# Designing an antibody Fv against an SCP2 domain

The target is an SCP2 domain-containing protein from Actinomycetota.

Target sequence: MASTQELIATAVERFQADVPALANLKLVFQLDLRGRGDVQMFRVAVPGPEISKGLADDARVTVEMPRSHFNELAADGKAKHYREAYEAGQIKVSGDPGIQKLIAQVLAKHEQREHTRKVH

Starting antibody: VH: QVQLVQSGAEVKKPGASVKVSCKASGYTFTDSFIHWVRQAPGQGLEWMGRISPGVALTKYAPRLQDRVTMTRDTSTSTVYMELSSLRSEDTAVYYCARFRTDGNTEEDRRAYWGQGTTVTVSS VL: DVVMTQSPLSLPVTLGQPASISCKSSQSLLDLLGEAYLNWFQQRPGQSPRRLIYKMSNRESGVPDRFSGSGSGTDFTLKISRVEAEDVGVYYCMQDLQTLLTFGQGTRLEIK

Structure prediction before any mutation:
Amino acid sequence: MASTQELIATAVERFQADVPALANLKLVFQLDLRGRGDVQMFRVAVPGPEISKGLADDARVTVEMPRSHFNELAADGKAKHYREAYEAGQIKVSGDPGIQKLIAQVLAKHEQREHTRKVH
Amino acid sequence: QVQLVQSGAEVKKPGASVKVSCKASGYTFTDSFIHWVRQAPGQGLEWMGRISPGVALTKYAPRLQDRVTMTRDTSTSTVYMELSSLRSEDTAVYYCARFRTDGNTEEDRRAYWGQGTTVTVSS
Amino acid sequence: DVVMTQSPLSLPVTLGQPASISCKSSQSLLDLLGEAYLNWFQQRPGQSPRRLIYKMSNRESGVPDRFSGSGSGTDFTLKISRVEAEDVGVYYCMQDLQTLLTFGQGTRLEIK
């Protein structure tokens, strides 16, 4: 059974393969995975990834979601699936608004390219 | 106190393999990459690769990719670097190191180096 | 590969005087947030290296304030405001923007 850190590493690597422009962004974020009666907290440094358990005092943004939704997304999710989960309120993002805007711009540009490729 | 303690010096013949160990203590072993860097006599530093001890994810320098393998044992907090098909130009001091520039504490943001392991390849 | 080029390769300095070491990278070391991923290491004779500076200008804890780093995206400088006898050794720059870490050739600092 893969550890939570192994799942996070897999998900990060898949996300980075899906959105190569993110390799130009060095970022520390906190990932909070809500379960039954607990929250698992991780510090994730990208692109790495370097993953450690616990609170990330140096995180620029915090990403929070249910652990079950994370497990589903980590299996085969792409950038668009994370965006859809965010828009549905399943993923909450807080922290530096400039970094949030930069990430949103990178992801929006990526999805535009994906849409063009699929149509043609 | 963070320490990286390496195995002792090795003398090898060309064509053999060497496996150098690096035992980490004083921090959570799975939190940080361990890098391997070597230094031939009178020469500069050459990065060989890295391993994520938590997930065994590796990256190797392209020049060494065919000959280097990095592994770890989480139960002993130890990483290993194995270099095969040794040549005389592999004679060097081999270092393990932890390089962090981020983290919650000042201790997290420090670089630590092992003491080095001399590997001599001679006929 | 990011090529790191140091100058000078040999730096004789009079004790108590300033010293300056240059490092140039073949590509920008800036990420999208504008941070420069350039490190400086010192290796004293017979010892393992130690880090002096990370992310261009951040002094590692325990490093004397006579050491400072500065630069742009491709041109970097390590300065020692007053050289002491213990500063003898070889100084290396290293980039850690890219996963494939690369070092400069080293600068040997000597007391003349």

Every structure and every effect on binding described here comes from computation, not from an experiment.

## The light chain's edge and CDR-H3

Problem: What does L:E60D do in CDR-L2? (H: and L: mark the antibody's heavy and light chains, each numbered sequentially; residues without a prefix are the target's.)

Solution: The modelled interaction is essentially unchanged. Neither glutamate nor the shorter aspartate makes a lasting contact with the target. The starting design remains the parent, the best design so far, on which the next round builds.

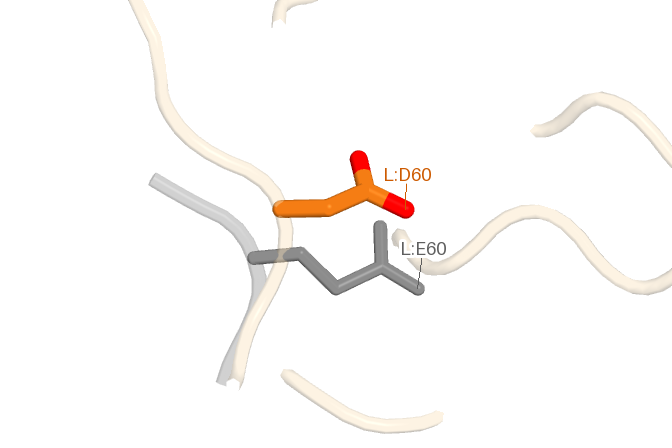
L:E60D, with the old side chain in gray and the new one in orange; target residues are blue in close-ups, but none is near enough to appear here. The close-ups each come from a single predicted structure, whose polar contacts are dashed; the text follows the consensus of the predictions, so the two can differ.

Problem: What happens when H:D102V puts a hydrophobic side chain in CDR-H3?

Solution: The predicted loss is large. In the parent, H:D102 rests against V28 and forms a salt bridge with R43, although the acidic E50 and D58 are also close. Valine cannot pair with arginine, which may be the trouble, but the mutant cannot be placed reliably on the target, so its contacts are unknown.

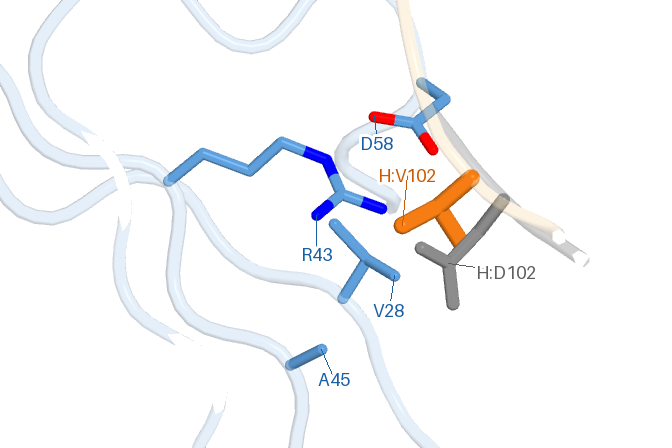
H:D102V overlaid on the parent's pose, beside target V28, R43, A45 and D58.

## CDR-H2, CDR-H3 and the light chain at target K26

Problem: How do H:L57R in CDR-H2 and H:N104P in CDR-H3 fare together?

Solution: The modelled interaction gets stronger, and this double mutant becomes the parent. Leucine at H:57 simply lay against E13. Arginine keeps that contact, adds a salt bridge to E13, and hydrogen bonds to T10 and the backbone of E6. A long, positive side chain seems well matched to this acidic helix.

Meanwhile, proline at H:104 gives up asparagine's hydrogen bond to the D57 backbone and sits against both D57 and D58. Because the mutations arrive together, this round cannot divide the credit.

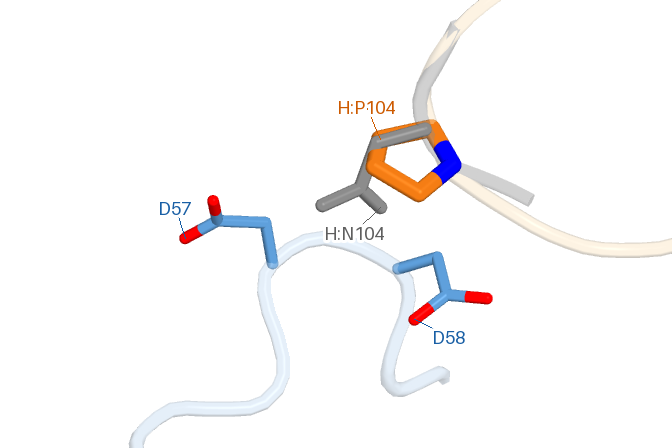
H:N104P beside target D57 and D58, with the earlier antibody overlaid on the new pose.

Problem: What is the effect of L:D31W in CDR-L1?

Solution: It makes the modelled interaction much weaker. L:D31 lies against K26 and hydrogen bonds to its backbone. The mutant has no trustworthy binding arrangement, so we can only infer that tryptophan is too bulky for this target loop or a poor substitute for the small polar group.

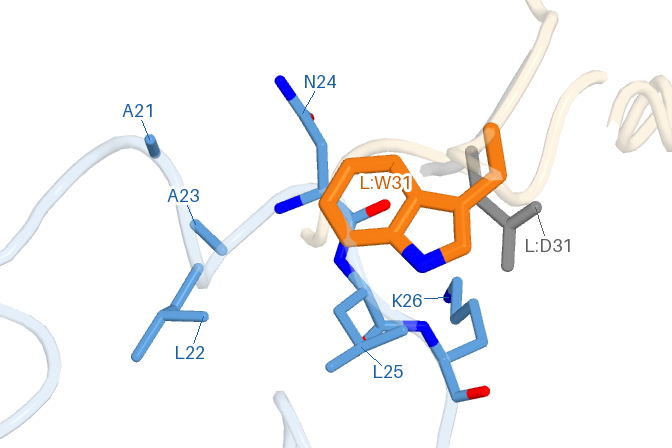
L:D31W overlaid on the parent's pose, along target residues A21 to K26.

Problem: What comes of pairing H:V55S with H:P104E?

Solution: A large predicted loss follows. In the parent, H:V55 touches Q5 and A9 on the helix, while H:P104 touches D57 and D58. Serine offers less nonpolar surface, and glutamate would bring negative charge toward two aspartates. Either could hurt, but the mutant's placement is too uncertain to tell.

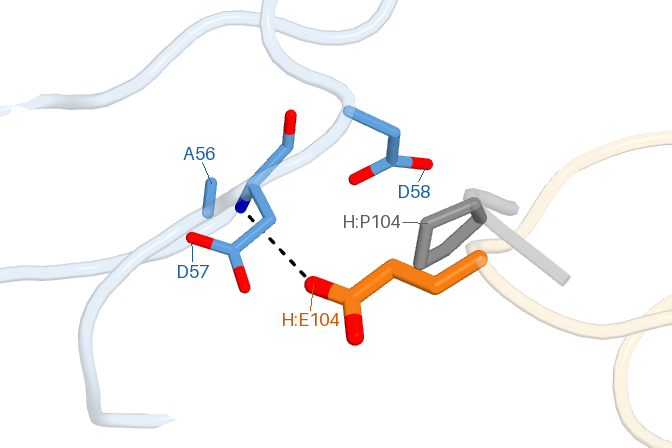
H:P104E near target A56, D57 and D58.

Problem: How does the helix contact respond to H:R57H?

Solution: The modelled interaction gets weaker. Histidine contacts A9 and E13 and hydrogen bonds to E13, but the salt bridge is gone, as are the bonds to T10 and the E6 backbone. Elsewhere, H:P104 loses touch with D58. This single mutation suggests that arginine's reach and charge matter, since histidine is shorter and mostly neutral.

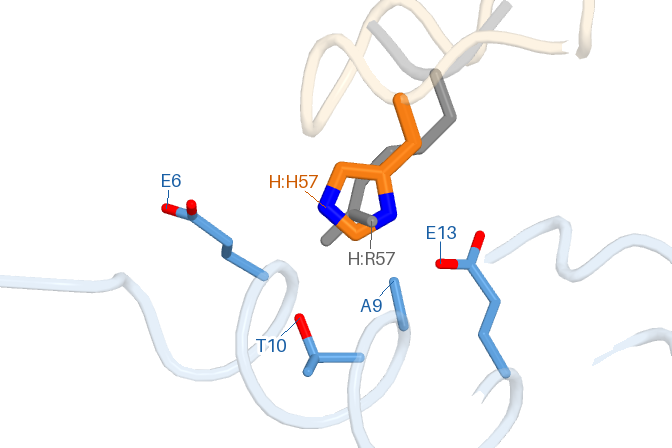
H:R57H facing target E6, A9, T10 and E13.

Problem: H:R100 in CDR-H3 sits near another positive residue, the target's R43. What does H:R100P do?

Solution: It causes a large predicted loss. Proline removes the like-charge pairing and makes no persistent target contact, so the contacts do not explain the result. Its rigid backbone may distort the loop that carries H:D102.

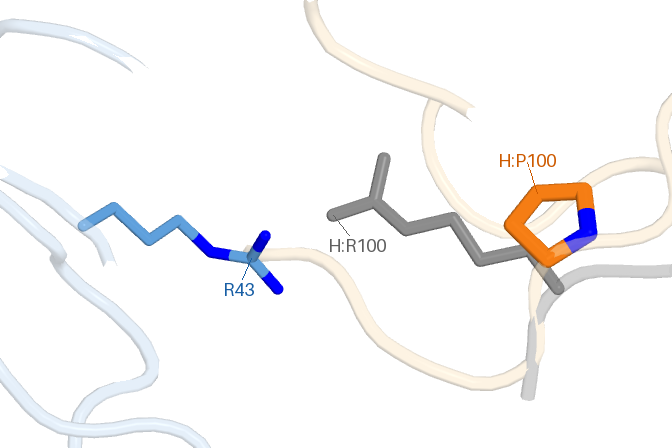
H:R100P with target R43.

Problem: What if CDR-H3 takes both H:D102K and H:P104S?

Solution: The modelled interaction becomes far weaker, and no dependable structure of the complex emerges. Lysine might suit the nearby D58, but it would replace the salt bridge to R43 with repulsion. Serine also removes the proline ring that rested on D57 and D58. The earlier valine result points toward H:102, though both mutations may contribute.

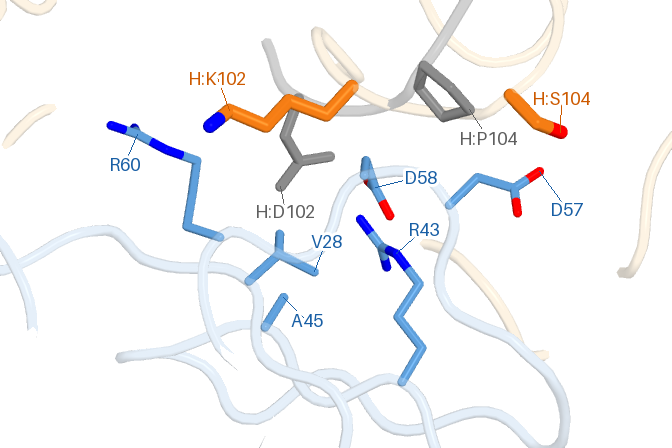
H:D102K and H:P104S among target V28, R43, A45, D57, D58 and R60.

## The target strand around E50

Problem: What does a larger side chain do in CDR-H2, with H:S52Y?

Solution: It brings a predicted gain and is carried into the new parent. Serine only grazed P49 and E50. Tyrosine lies against E50 and hydrogen bonds to both Q5 and the I51 backbone, apparently using its length to span the strand and the helix.

The neighbours adjust too. The H:T30 backbone gains a hydrogen bond to Q5, and H:D31 trades its hydrogen bond with S52 for simple packing. H:V55 loses contact with Q5, as does H:P104 with D57.

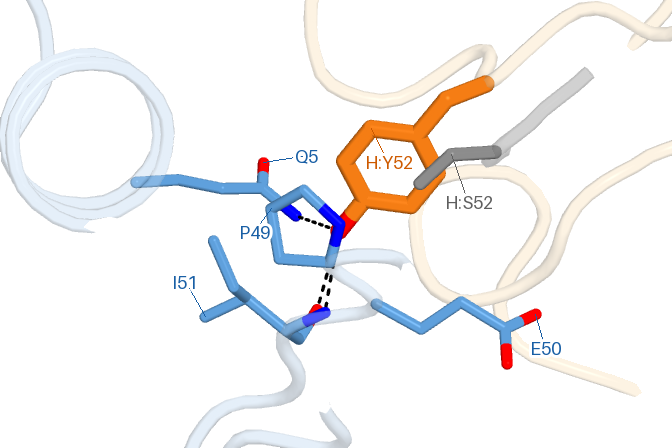
H:S52Y beside target Q5, P49, E50 and I51.

Problem: How do two CDR-H1 mutations, H:D31R and H:F33Y, play out?

Solution: The result is a large predicted loss. Arginine touches S52 just as aspartate did. Tyrosine keeps phenylalanine's contacts with G48, P49 and E50 and adds hydrogen bonds to the backbones of G48 and P49, but the backbone hydrogen bond between H:33 and E50 disappears. Q5 also loses its bonds to H:T30 and H:Y52. The new bonds may come at the expense of better ones, though neither mutation can be singled out.

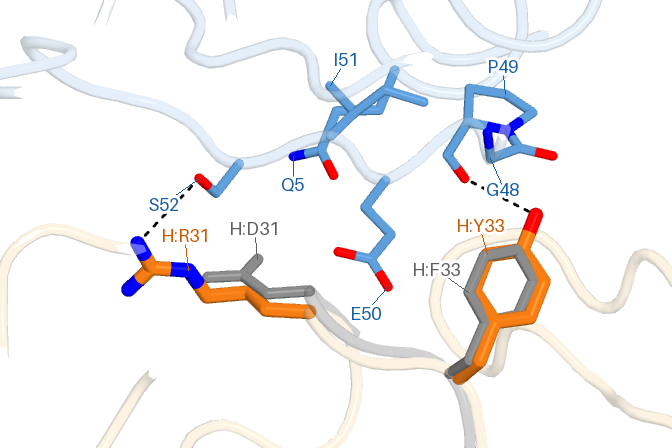
H:F33Y and H:D31R with target Q5 and the stretch from G48 to S52.

Problem: What happens when H:F33T and L:Y37Q replace two aromatic rings with smaller polar groups?

Solution: The modelled interaction gets stronger, so both mutations join the parent. Threonine gives up the ring's packing along G48, P49 and E50, but keeps the backbone hydrogen bond with E50 and adds another through its hydroxyl. Glutamine at L:37 leans on K26, as tyrosine did.

Elsewhere, H:V55 regains Q5 and L:L97 meets N24, while hydrogen bonds vanish between H:T30 and Q5, and between K26 and both L:D31 and L:L97. A polar partner for E50 is a plausible source of the gain, but neither mutation is tested alone.

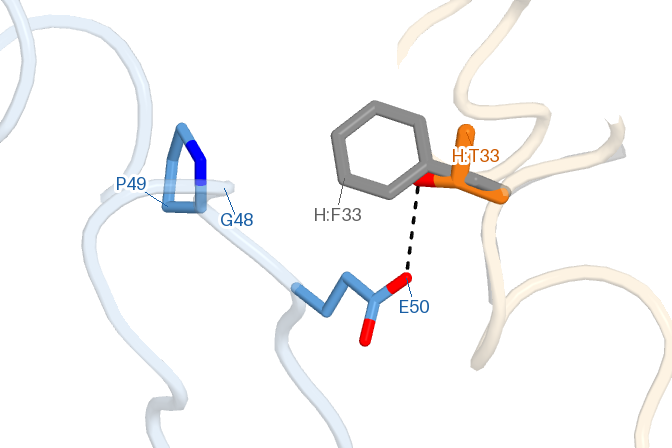
H:F33T next to target G48, P49 and E50.

Problem: In this new setting, what is the effect of restoring two starting residues with H:Y52S and H:R57L?

Solution: The modelled interaction gets much weaker. Serine hydrogen bonds to E50 but does not reach Q5 or I51. Leucine touches E13 and P49, without the salt bridge to E13 or the bond to T10. Together with the earlier rounds, this suggests that long, polar side chains serve CDR-H2 well at these two positions.

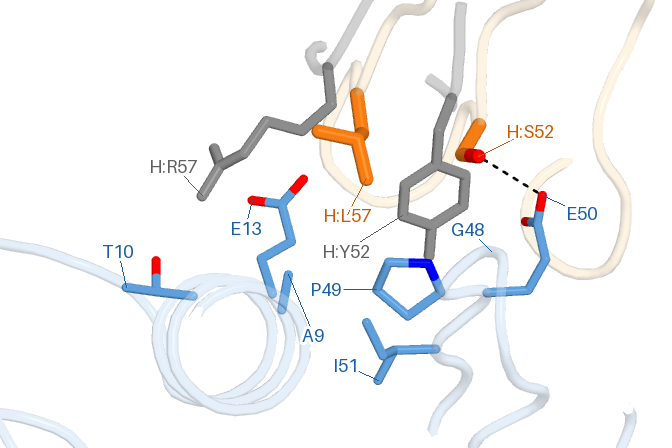
H:R57L and H:Y52S with target A9, T10, E13 and G48 to I51.

Problem: How does the design fare with two histidines, H:Y52H and, in CDR-L3, L:L97H?

Solution: It takes a large predicted loss. Histidine at H:52 preserves the contact with E50 and the bond to the I51 backbone, but not the bond to Q5. At L:97, it only brushes N24, where leucine made firm contact. H:P104 regains D57. These shifts look modest for so large an effect and may not fully explain it.

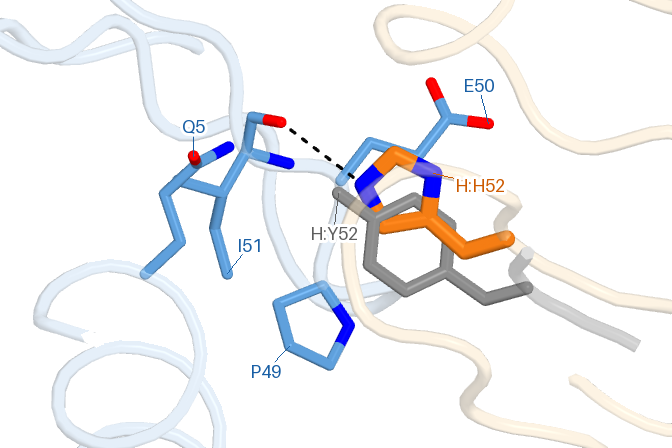
H:Y52H beside target Q5, P49, E50 and I51.

## CDR-H3 at target R43, and CDR-H2

Problem: What does a neutral, polar side chain do at H:102, with H:D102Q?

Solution: The modelled interaction gets weaker. Glutamine stays against V28 and also touches K26, but the salt bridge to R43 is lost. K26 gains a hydrogen bond from H:T101 while losing its contacts with L:D31 and L:D96, and H:P104 picks up D58. Relieving the repulsion from E50 and D58 apparently does not make up for these losses.

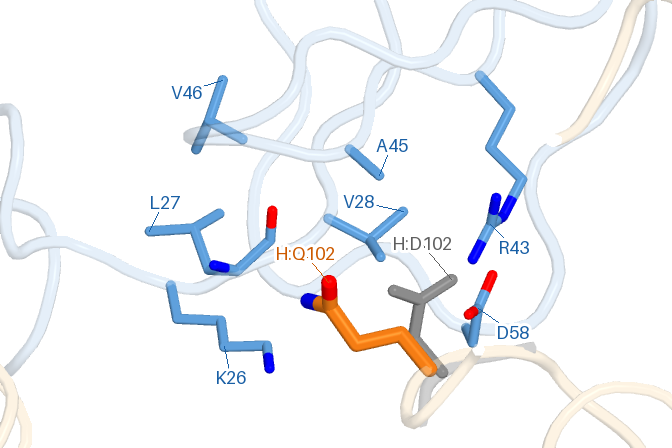
H:D102Q among target residues including K26, V28, R43 and D58.

Problem: What comes of combining H:Y52K with H:D102E?

Solution: The predicted loss is large, and the antibody's position on the target becomes uncertain. In principle, lysine could pair with E50 and glutamate with R43. However, lysine lacks the ring and hydroxyl that engaged E50, Q5 and I51, and glutamate may be too long for aspartate's place beside V28. Suitable charges seem insufficient, though either mutation could be responsible.

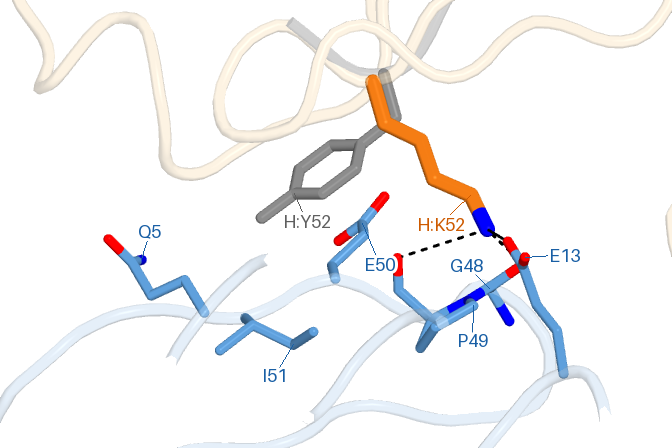
H:Y52K with target Q5, E13 and G48 to I51.

## The whole interface

The best design carries H:F33T, H:S52Y, H:L57R, H:N104P and L:Y37Q. Its modelled interaction is much stronger than the starting antibody's, and its interface is predicted with confidence.

Final antibody: VH: QVQLVQSGAEVKKPGASVKVSCKASGYTFTDSTIHWVRQAPGQGLEWMGRIYPGVARTKYAPRLQDRVTMTRDTSTSTVYMELSSLRSEDTAVYYCARFRTDGPTEEDRRAYWGQGTTVTVSS VL: DVVMTQSPLSLPVTLGQPASISCKSSQSLLDLLGEAQLNWFQQRPGQSPRRLIYKMSNRESGVPDRFSGSGSGTDFTLKISRVEAEDVGVYYCMQDLQTLLTFGQGTRLEIK

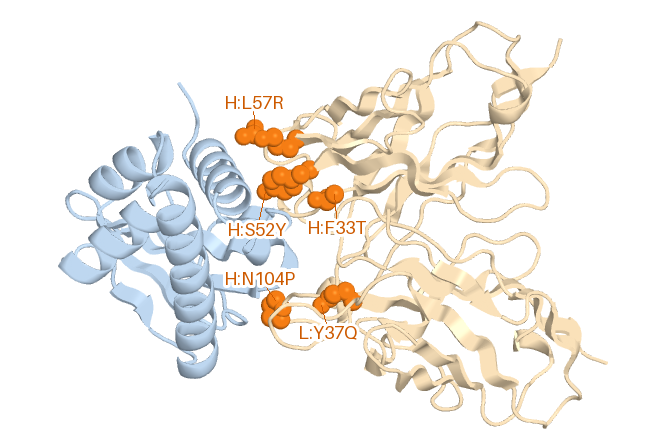
The final complex, with the target in pale blue, the antibody in pale orange and the mutated side chains as orange spheres.

Along the target's first helix, the predictions favor a long, positive side chain at H:57, where arginine reaches T10 and E13. Beside it, H:V55 supplies nonpolar contact with Q5, E6 and A9. At the E50 strand, they favor tyrosine at H:52, linking Q5 to I51. A small hydrogen-bonding residue at H:33 also appears suitable, although threonine is only tested alongside L:Q37.

In CDR-H3, the predictions favor aspartate at H:102, against V28 and paired with R43, and arginine over proline at H:100. The case for H:P104 is less clear, since it makes no steady contact in the final model. The light chain covers the target from L22 to K26, with a small aspartate at L:31 and leucines at L:32, L:33 and L:97.

The predictions argue against replacing H:D102, putting tryptophan at L:31, or giving up the reach of H:Y52 and H:R57. They also caution against adding a hydrogen bond or removing a like-charge pair without checking what the neighbouring residues lose.